# Nanobody substitutions at a loop surface of kynurenine formamidase

A loop phenylalanine, ringed by side chains from the nanobody's CDR1 and CDR2, is the landmark of this site on kynurenine formamidase (BNA7) from Scheffersomyces stipitis. Every effect reported here is computed from a predicted structure, and nothing is measured.

Target sequence: MSEKIVFYGKEQLQRIRIFNYSESNDKTLIVLHGGGWRDPRNSYNDFEDMANYILEEKKATNINIIGIDYRLSPFIKHPVHLIDVLTAFRYILENYKTGQLSIVGHSVGATLLLEILNYVEIIQTGLEQLETSEPSIEELQTLFDFISKNLTFKTMYFLDGIYDVRALLEEYPSYDFFVKSAFVSTVAIEEASQLSWKQHNEAFKIAVDKYEILHSLEDELLSLNQPKLFAKYLQDRKIECSFRTGNWGEHEQVYRSQAVSEHVLQNM

Starting nanobody (VHH): EVQLVESGGGLVQPGGSLRLSCAASGFTFDEYYMTWVRQAPGKGLEWVALINQDGERTDYVDSVKGRFTISRDNAKKSLYLQMNSLRAEDTAVYYCARFAKIKEKSWFDYRGQGTLVTVSS

Predicted structure:
Amino acid sequence: MSEKIVFYGKEQLQRIRIFNYSESNDKTLIVLHGGGWRDPRNSYNDFEDMANYILEEKKATNINIIGIDYRLSPFIKHPVHLIDVLTAFRYILENYKTGQLSIVGHSVGATLLLEILNYVEIIQTGLEQLETSEPSIEELQTLFDFISKNLTFKTMYFLDGIYDVRALLEEYPSYDFFVKSAFVSTVAIEEASQLSWKQHNEAFKIAVDKYEILHSLEDELLSLNQPKLFAKYLQDRKIECSFRTGNWGEHEQVYRSQAVSEHVLQNM
Amino acid sequence: EVQLVESGGGLVQPGGSLRLSCAASGFTFDEYYMTWVRQAPGKGLEWVALINQDGERTDYVDSVKGRFTISRDNAKKSLYLQMNSLRAEDTAVYYCARFAKIKEKSWFDYRGQGTLVTVSS
């Protein structure tokens, strides 16, 4: 596996890791870490064990693996994490032949995957709450135009995710310490958790063939309530999804599970 | 063993200044975000300020913005809090603390014994 690091922006965390790459590979797996929008010890390296399983143990020969880092709170606030992820995707698609894309998001990484499905409204609303002029409207439109034309996914894997931040805080009031560090206000939190409030009356902005919801029964931070809410949301929209559970370790161990890595490899 | 030792607290009049120091040992100091938290009499812990690994990024609770400055010296493994324009409501025990992973369900995983700051006329 490679240690290659490439920067898609000026800040230290606006970077990707190329675990491997060949133009001849017809599939690419993107991995997106969590850490409550804030923990600098979570990074694209969280997925080293998954990459090692796929590339070295199973010796898959037609798959690229690329990890995305993004800027962290409290120094930046929602929706800047999402803007970074989309900017990373633009960089990847402009500079690499990826073939068919799939993506794994863990915890907040799964939150960001969900936000990608309706990124225009989420970013526009979030930036209004920040009262910032960066990025400019023109920069955003350029990014949105690129993403809408070029970004599609074969499979999205949502691993031990947070999907409804309001429901999360109702179940675990003590989690407000990390949620509040990521958002400028309660209004911003409510709008970011829009699955329960803002009905998607149209198709998602990003085409996705398959939705895979994975949750470890041993996760000490998140109950099954979060993935059940998301599964119901997809079912209510008549979107087929897979919902799987297993004994895959604690919250920060689930992405190191070989069973999880095997499932991801088999369904790409 | 992680150790954090605060100093510099004391009695000061409203409008005065104090500089708190914290000596860190037992971990790789420059790999961690560091924070100050405080506890006013009869109240819970309140986060005050945060600084990233190289000191280039800082953040503060609104009530101290513009008055307090967090800084660090990685060569000396030291964290500082410069407190200016002190008010009675700043009276608290101030703790130097190491920024936690979210699994600790807290802003920090280790803290020192604290140093008392009393702002009174």

Residues are numbered sequentially along each chain, not by an antibody scheme. At the start, binder residues Tyr33, Leu50, Asn52, Arg57 and Asp59 surround that phenylalanine, Phe75. CDR3 runs along the target loop from Arg38 to Arg41 and reaches target Phe177, Phe178 and Leu221. Each mutant is made from the best design so far and compared with it.

## CDR2 position 57 beside target Phe75

R57M reduces predicted binding. Binder Arg57 lies against target Phe75 and forms a salt bridge with target Glu11, whereas methionine keeps only the ring contact. In CDR3, Lys105 gains contact with target Phe177, and Trp107 trades that residue for target Pro74. The flexible, neutral side chain may offer too little to replace the charge pair, and Arg57 stays.

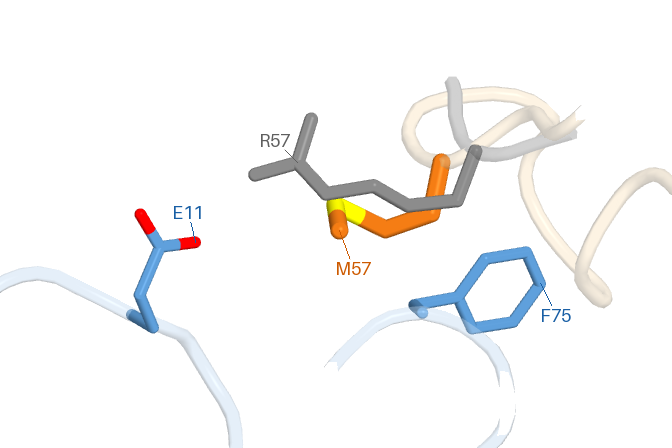
R57M beside target Glu11 and Phe75, with the old side chain in gray, the new one in orange and target residues in blue. Only one of the repeated predictions is pictured each time, with dashes for its possible hydrogen bonds; some don't hold up in repeat predictions, and the text doesn't count them.

With R57Y, predicted binding is essentially unchanged. The pose shifts, and the tyrosine meets target Leu13 and Pro40 instead of Glu11 and Phe75. Binder Tyr33 and Asn52 also leave Phe75, while framework Trp47 comes against it and the adjacent Pro74. These gains and losses seem to cancel, and the substitution is not kept.

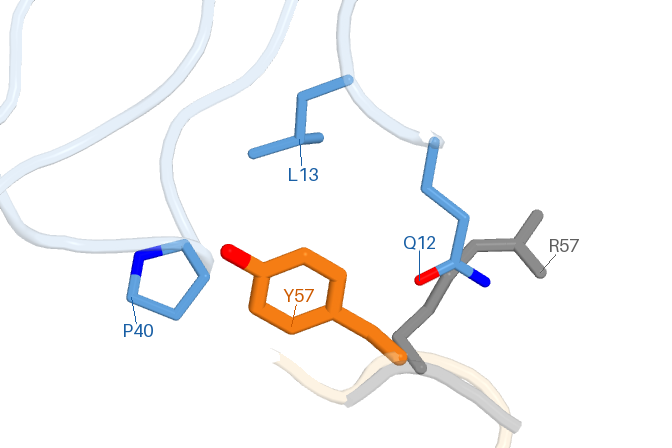
R57Y with target Gln12, Leu13 and Pro40, the old binder superimposed on the new pose.

The R57L mutant is predicted to bind better and becomes the best design so far. Leucine rests on target Phe75 with no bridge to Glu11, and binder Trp107 loses contact with target Phe177. The salt bridge is therefore dispensable in the model. Since methionine touches the same ring and fares worse, leucine's advantage probably comes from its compact, branched shape rather than hydrophobicity alone.

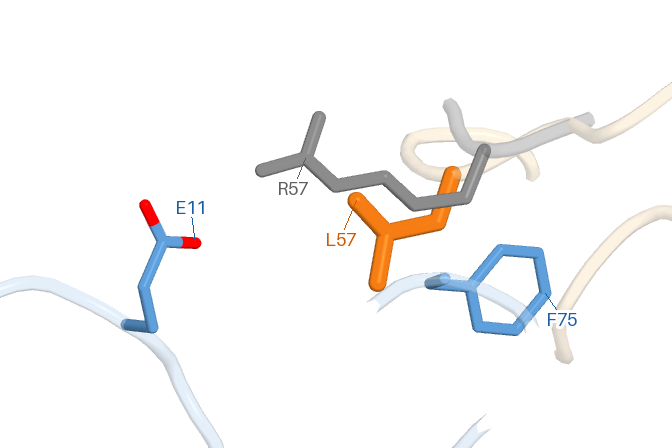
R57L with target Glu11 and Phe75.

## Nonpolar contacts across the CDRs

On making I102N, predicted affinity falls sharply. Binder Ile102 in CDR3 nestles among target Gly35, Gly36, Arg38, Phe178 and Leu221. The asparagine mutant cannot be placed reliably, so its contacts are unknown. A likely explanation is that a polar amide is costly to bury and cannot replace the hydrocarbon packing. Ile102 is retained.

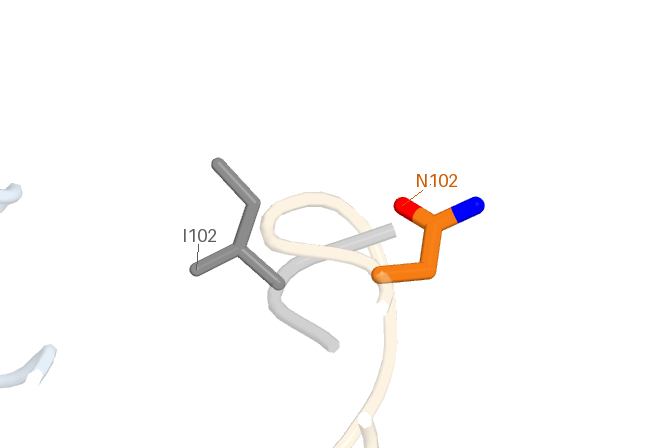
I102N, with the old binder overlaid on the new pose.

L57I is strongly disfavored by the calculation. Leucine lies on target Phe75, but its isomer gives no trustworthy binding geometry. Isoleucine branches next to the backbone, which may alter the local conformation or the angle of approach to the ring. Shape again appears to matter at this position, and Leu57 remains.

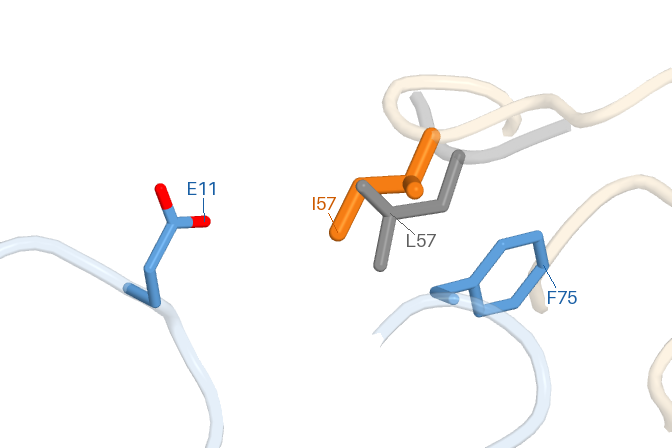
L57I with target Glu11 and Phe75.

Y33F is predicted to be very harmful. Binder Tyr33 in CDR1 contacts target Pro40 and Phe75, and without its hydroxyl the arrangement of the complex becomes uncertain. Those packing contacts do not explain so large an effect, since phenylalanine keeps the ring. The tyrosine stays.

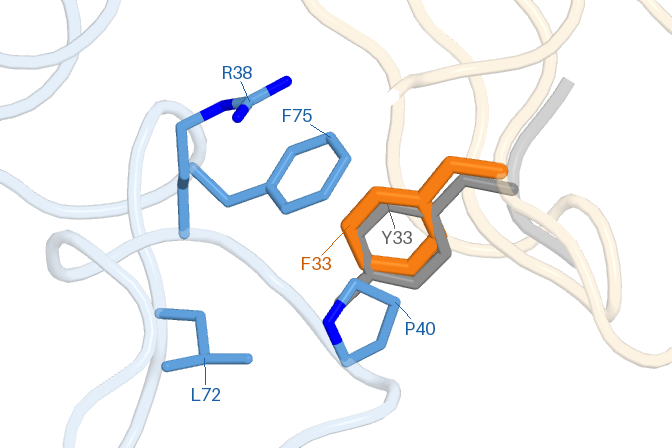
Y33F among target Arg38, Pro40, Leu72 and Phe75.

## CDR3 between target Arg38 and the Tyr175 helix

F99W improves predicted binding and is carried forward with Leu57. Like phenylalanine, tryptophan lies against target Arg38 and Pro40, but it adds a hydrogen bond to the Arg38 backbone. Binder Trp107 also gains a backbone hydrogen bond to Arg38, and both it and Ile102 now touch target Phe177. The indole plausibly suits this loop because it combines a broad packing face with an NH donor.

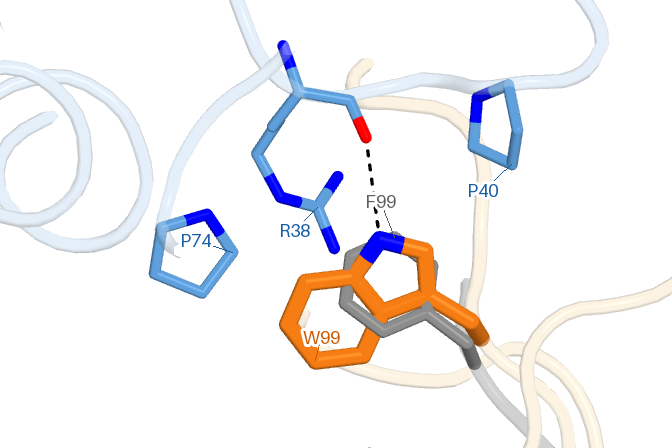
F99W with target Arg38, Pro40 and Pro74.

The K105V mutant is predicted to bind worse. In the best design so far, binder Lys105 touches target Tyr175, and valine extends that contact to Ser174 and Phe177. Elsewhere, new polar contacts form with target Arg41, but binder Lys101 loses a salt bridge to target Glu252 and binder Ile102 loses a backbone hydrogen bond to target Asp39. The added packing may come at the expense of the rest of CDR3, and Lys105 is kept.

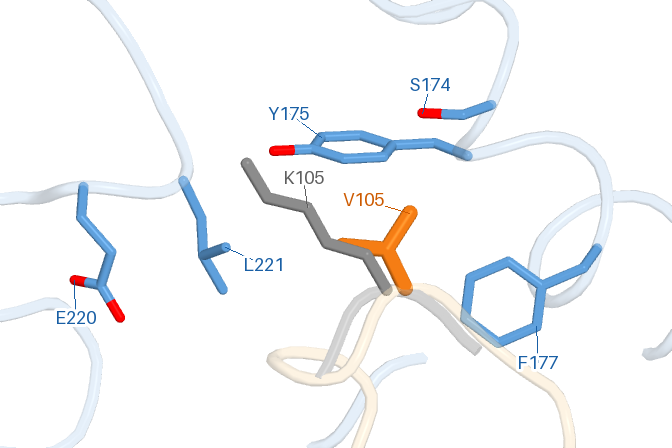
K105V with target Ser174, Tyr175, Phe177, Glu220 and Leu221.

## CDR2 against target Pro74 and Phe75

L50T is predicted to be harmless, though it brings no clear gain and is not adopted. Threonine touches target Pro74 and Phe75 just as leucine does. Binder Trp99 gains contacts with target Pro74 and Arg41, while CDR3 gives up some interactions with target Asp39, Phe177 and Glu252. Position 50 appears to tolerate a smaller side chain.

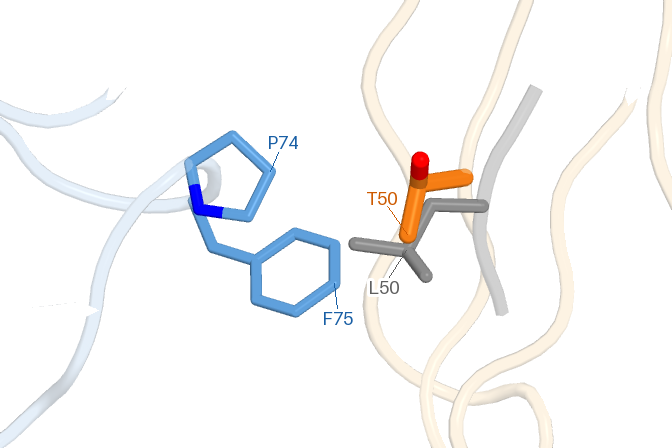
L50T with target Pro74 and Phe75.

With D59W, predicted binding is greatly reduced. Binder Asp59 sits against target Pro74 and Phe75, whereas the tryptophan mutant has no dependable placement. An aromatic neighbor might seem a natural match for Phe75, but the indole may be too bulky here, or the carboxylate may have a role the contacts do not show. Asp59 stays.

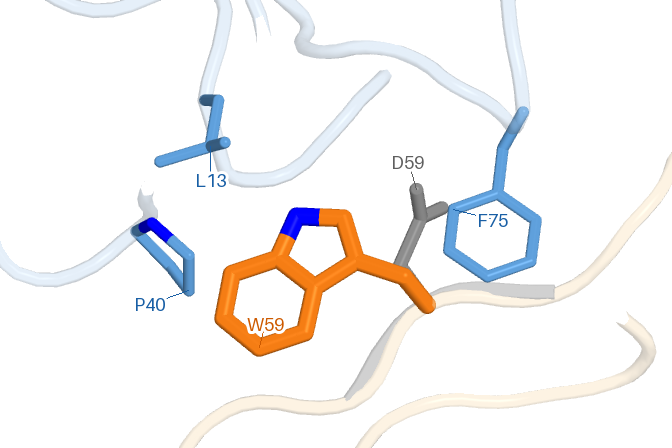
D59W with target Leu13, Pro40 and Phe75, the old binder superimposed on the new pose.

L50V is favored by the calculation and joins Leu57 and Trp99 in the best design so far. Valine preserves the contacts with target Pro74 and Phe75, and binder Trp99 now reaches Pro74 too. Threonine allows that same new contact, so extra room is probably only part of the explanation. Valine may do better because it makes room while keeping the patch nonpolar.

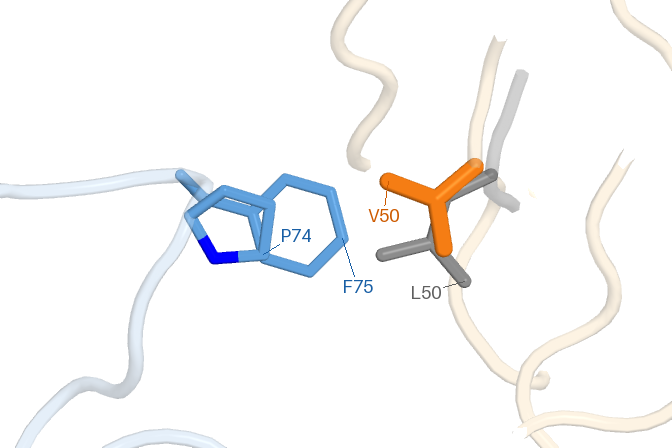
L50V with target Pro74 and Phe75.

## CDR3 beside target Arg41

K101Y lowers predicted affinity. Binder Lys101 lies along target Arg41; tyrosine keeps that contact, adds target Asp39 and Asn42, and hydrogen bonds to the Arg41 backbone. Binder Asp109 also gains a salt bridge with Arg41. The added contacts may fail to offset the loss of a positive charge near target Asp39 and Glu252. The substitution is dropped.

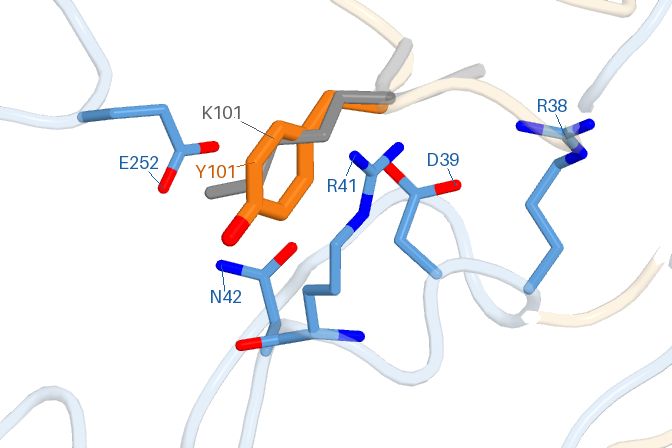
K101Y with target Arg38, Asp39, Arg41, Asn42 and Glu252.

K101W is also disfavored in the prediction, leaving lysine in place. Tryptophan spreads across target Asp39, Arg41 and Glu252. The bridge from binder Asp109 to Arg41 appears again, while binder Tyr32 loses touch with that arginine. Together, the aromatic mutants suggest that a flexible cation suits this partly acidic surface better than a large ring.

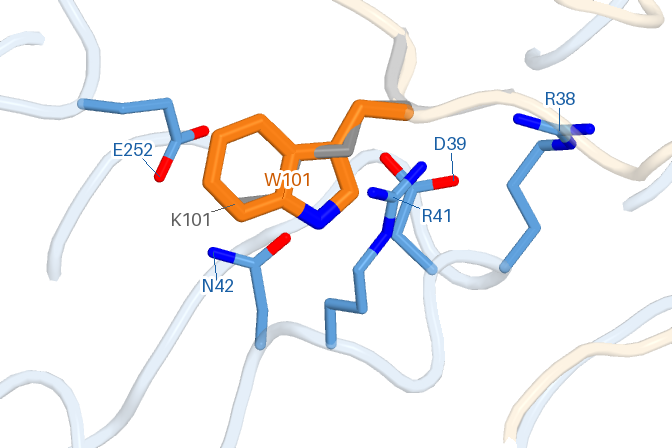
K101W with target Arg38, Asp39, Arg41, Asn42 and Glu252.

With A100G, predicted affinity rises, and the substitution is kept. Glycine makes the same backbone hydrogen bond to target Arg38 as alanine, and binder Asp109 gains the salt bridge to target Arg41. That bridge also forms in the disfavored K105V, K101Y and K101W mutants, so it does not guarantee a gain. Removing the methyl group may let CDR3 settle against the target loop while keeping both of those lysines.

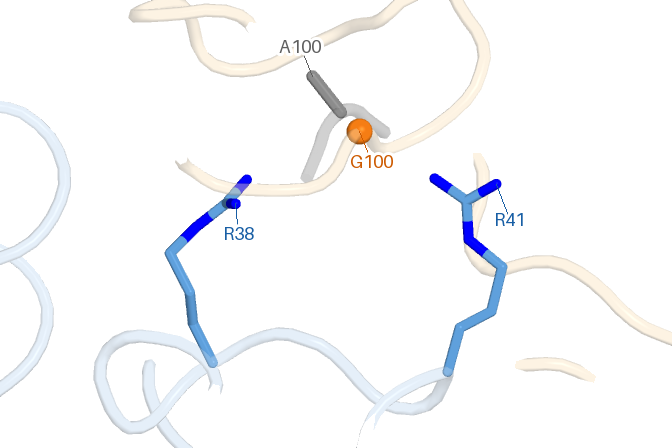
A100G with target Arg38 and Arg41.

## The whole interface

The best design overall carries L50V, R57L, F99W and A100G. It is predicted to bind far better than the start, and its interface is modelled with confidence.

Final sequence: EVQLVESGGGLVQPGGSLRLSCAASGFTFDEYYMTWVRQAPGKGLEWVAVINQDGELTDYVDSVKGRFTISRDNAKKSLYLQMNSLRAEDTAVYYCARWGKIKEKSWFDYRGQGTLVTVSS

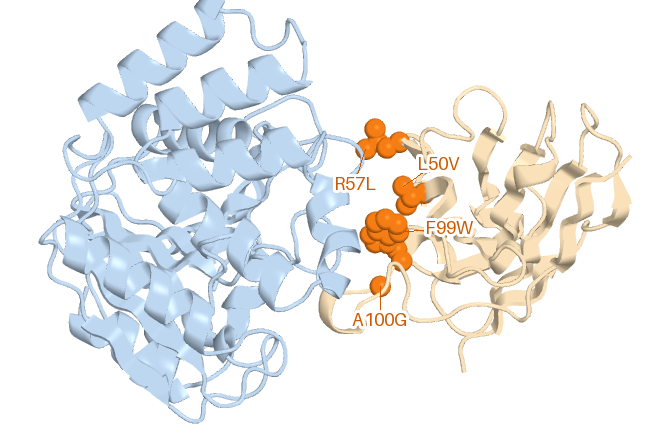
The final complex, with the target in pale blue, the binder in pale orange and the side chains that differ from the start as orange spheres.

Around target Pro74 and Phe75, the predictions favor compact nonpolar side chains of a particular shape: valine at binder position 50 and leucine at 57, alongside Tyr33 with its hydroxyl and the small Asp59. Along target Arg38 to Arg41, they favor an aromatic hydrogen bond donor at binder position 99, glycine at 100 and lysine at 101, which pairs with target Glu252 in the final model. Hydrophobic Ile102 is preferred against target Phe177, Phe178 and Leu221, and binder Lys105 beside target Tyr175.

The largest predicted penalties come from a polar amide at binder position 102, isoleucine at 57, tryptophan at 59 and loss of the Tyr33 hydroxyl. Methionine at 57 is also disfavored, as is replacing Lys101 with an aromatic residue or Lys105 with valine, even though those lysine replacements touch more of the target.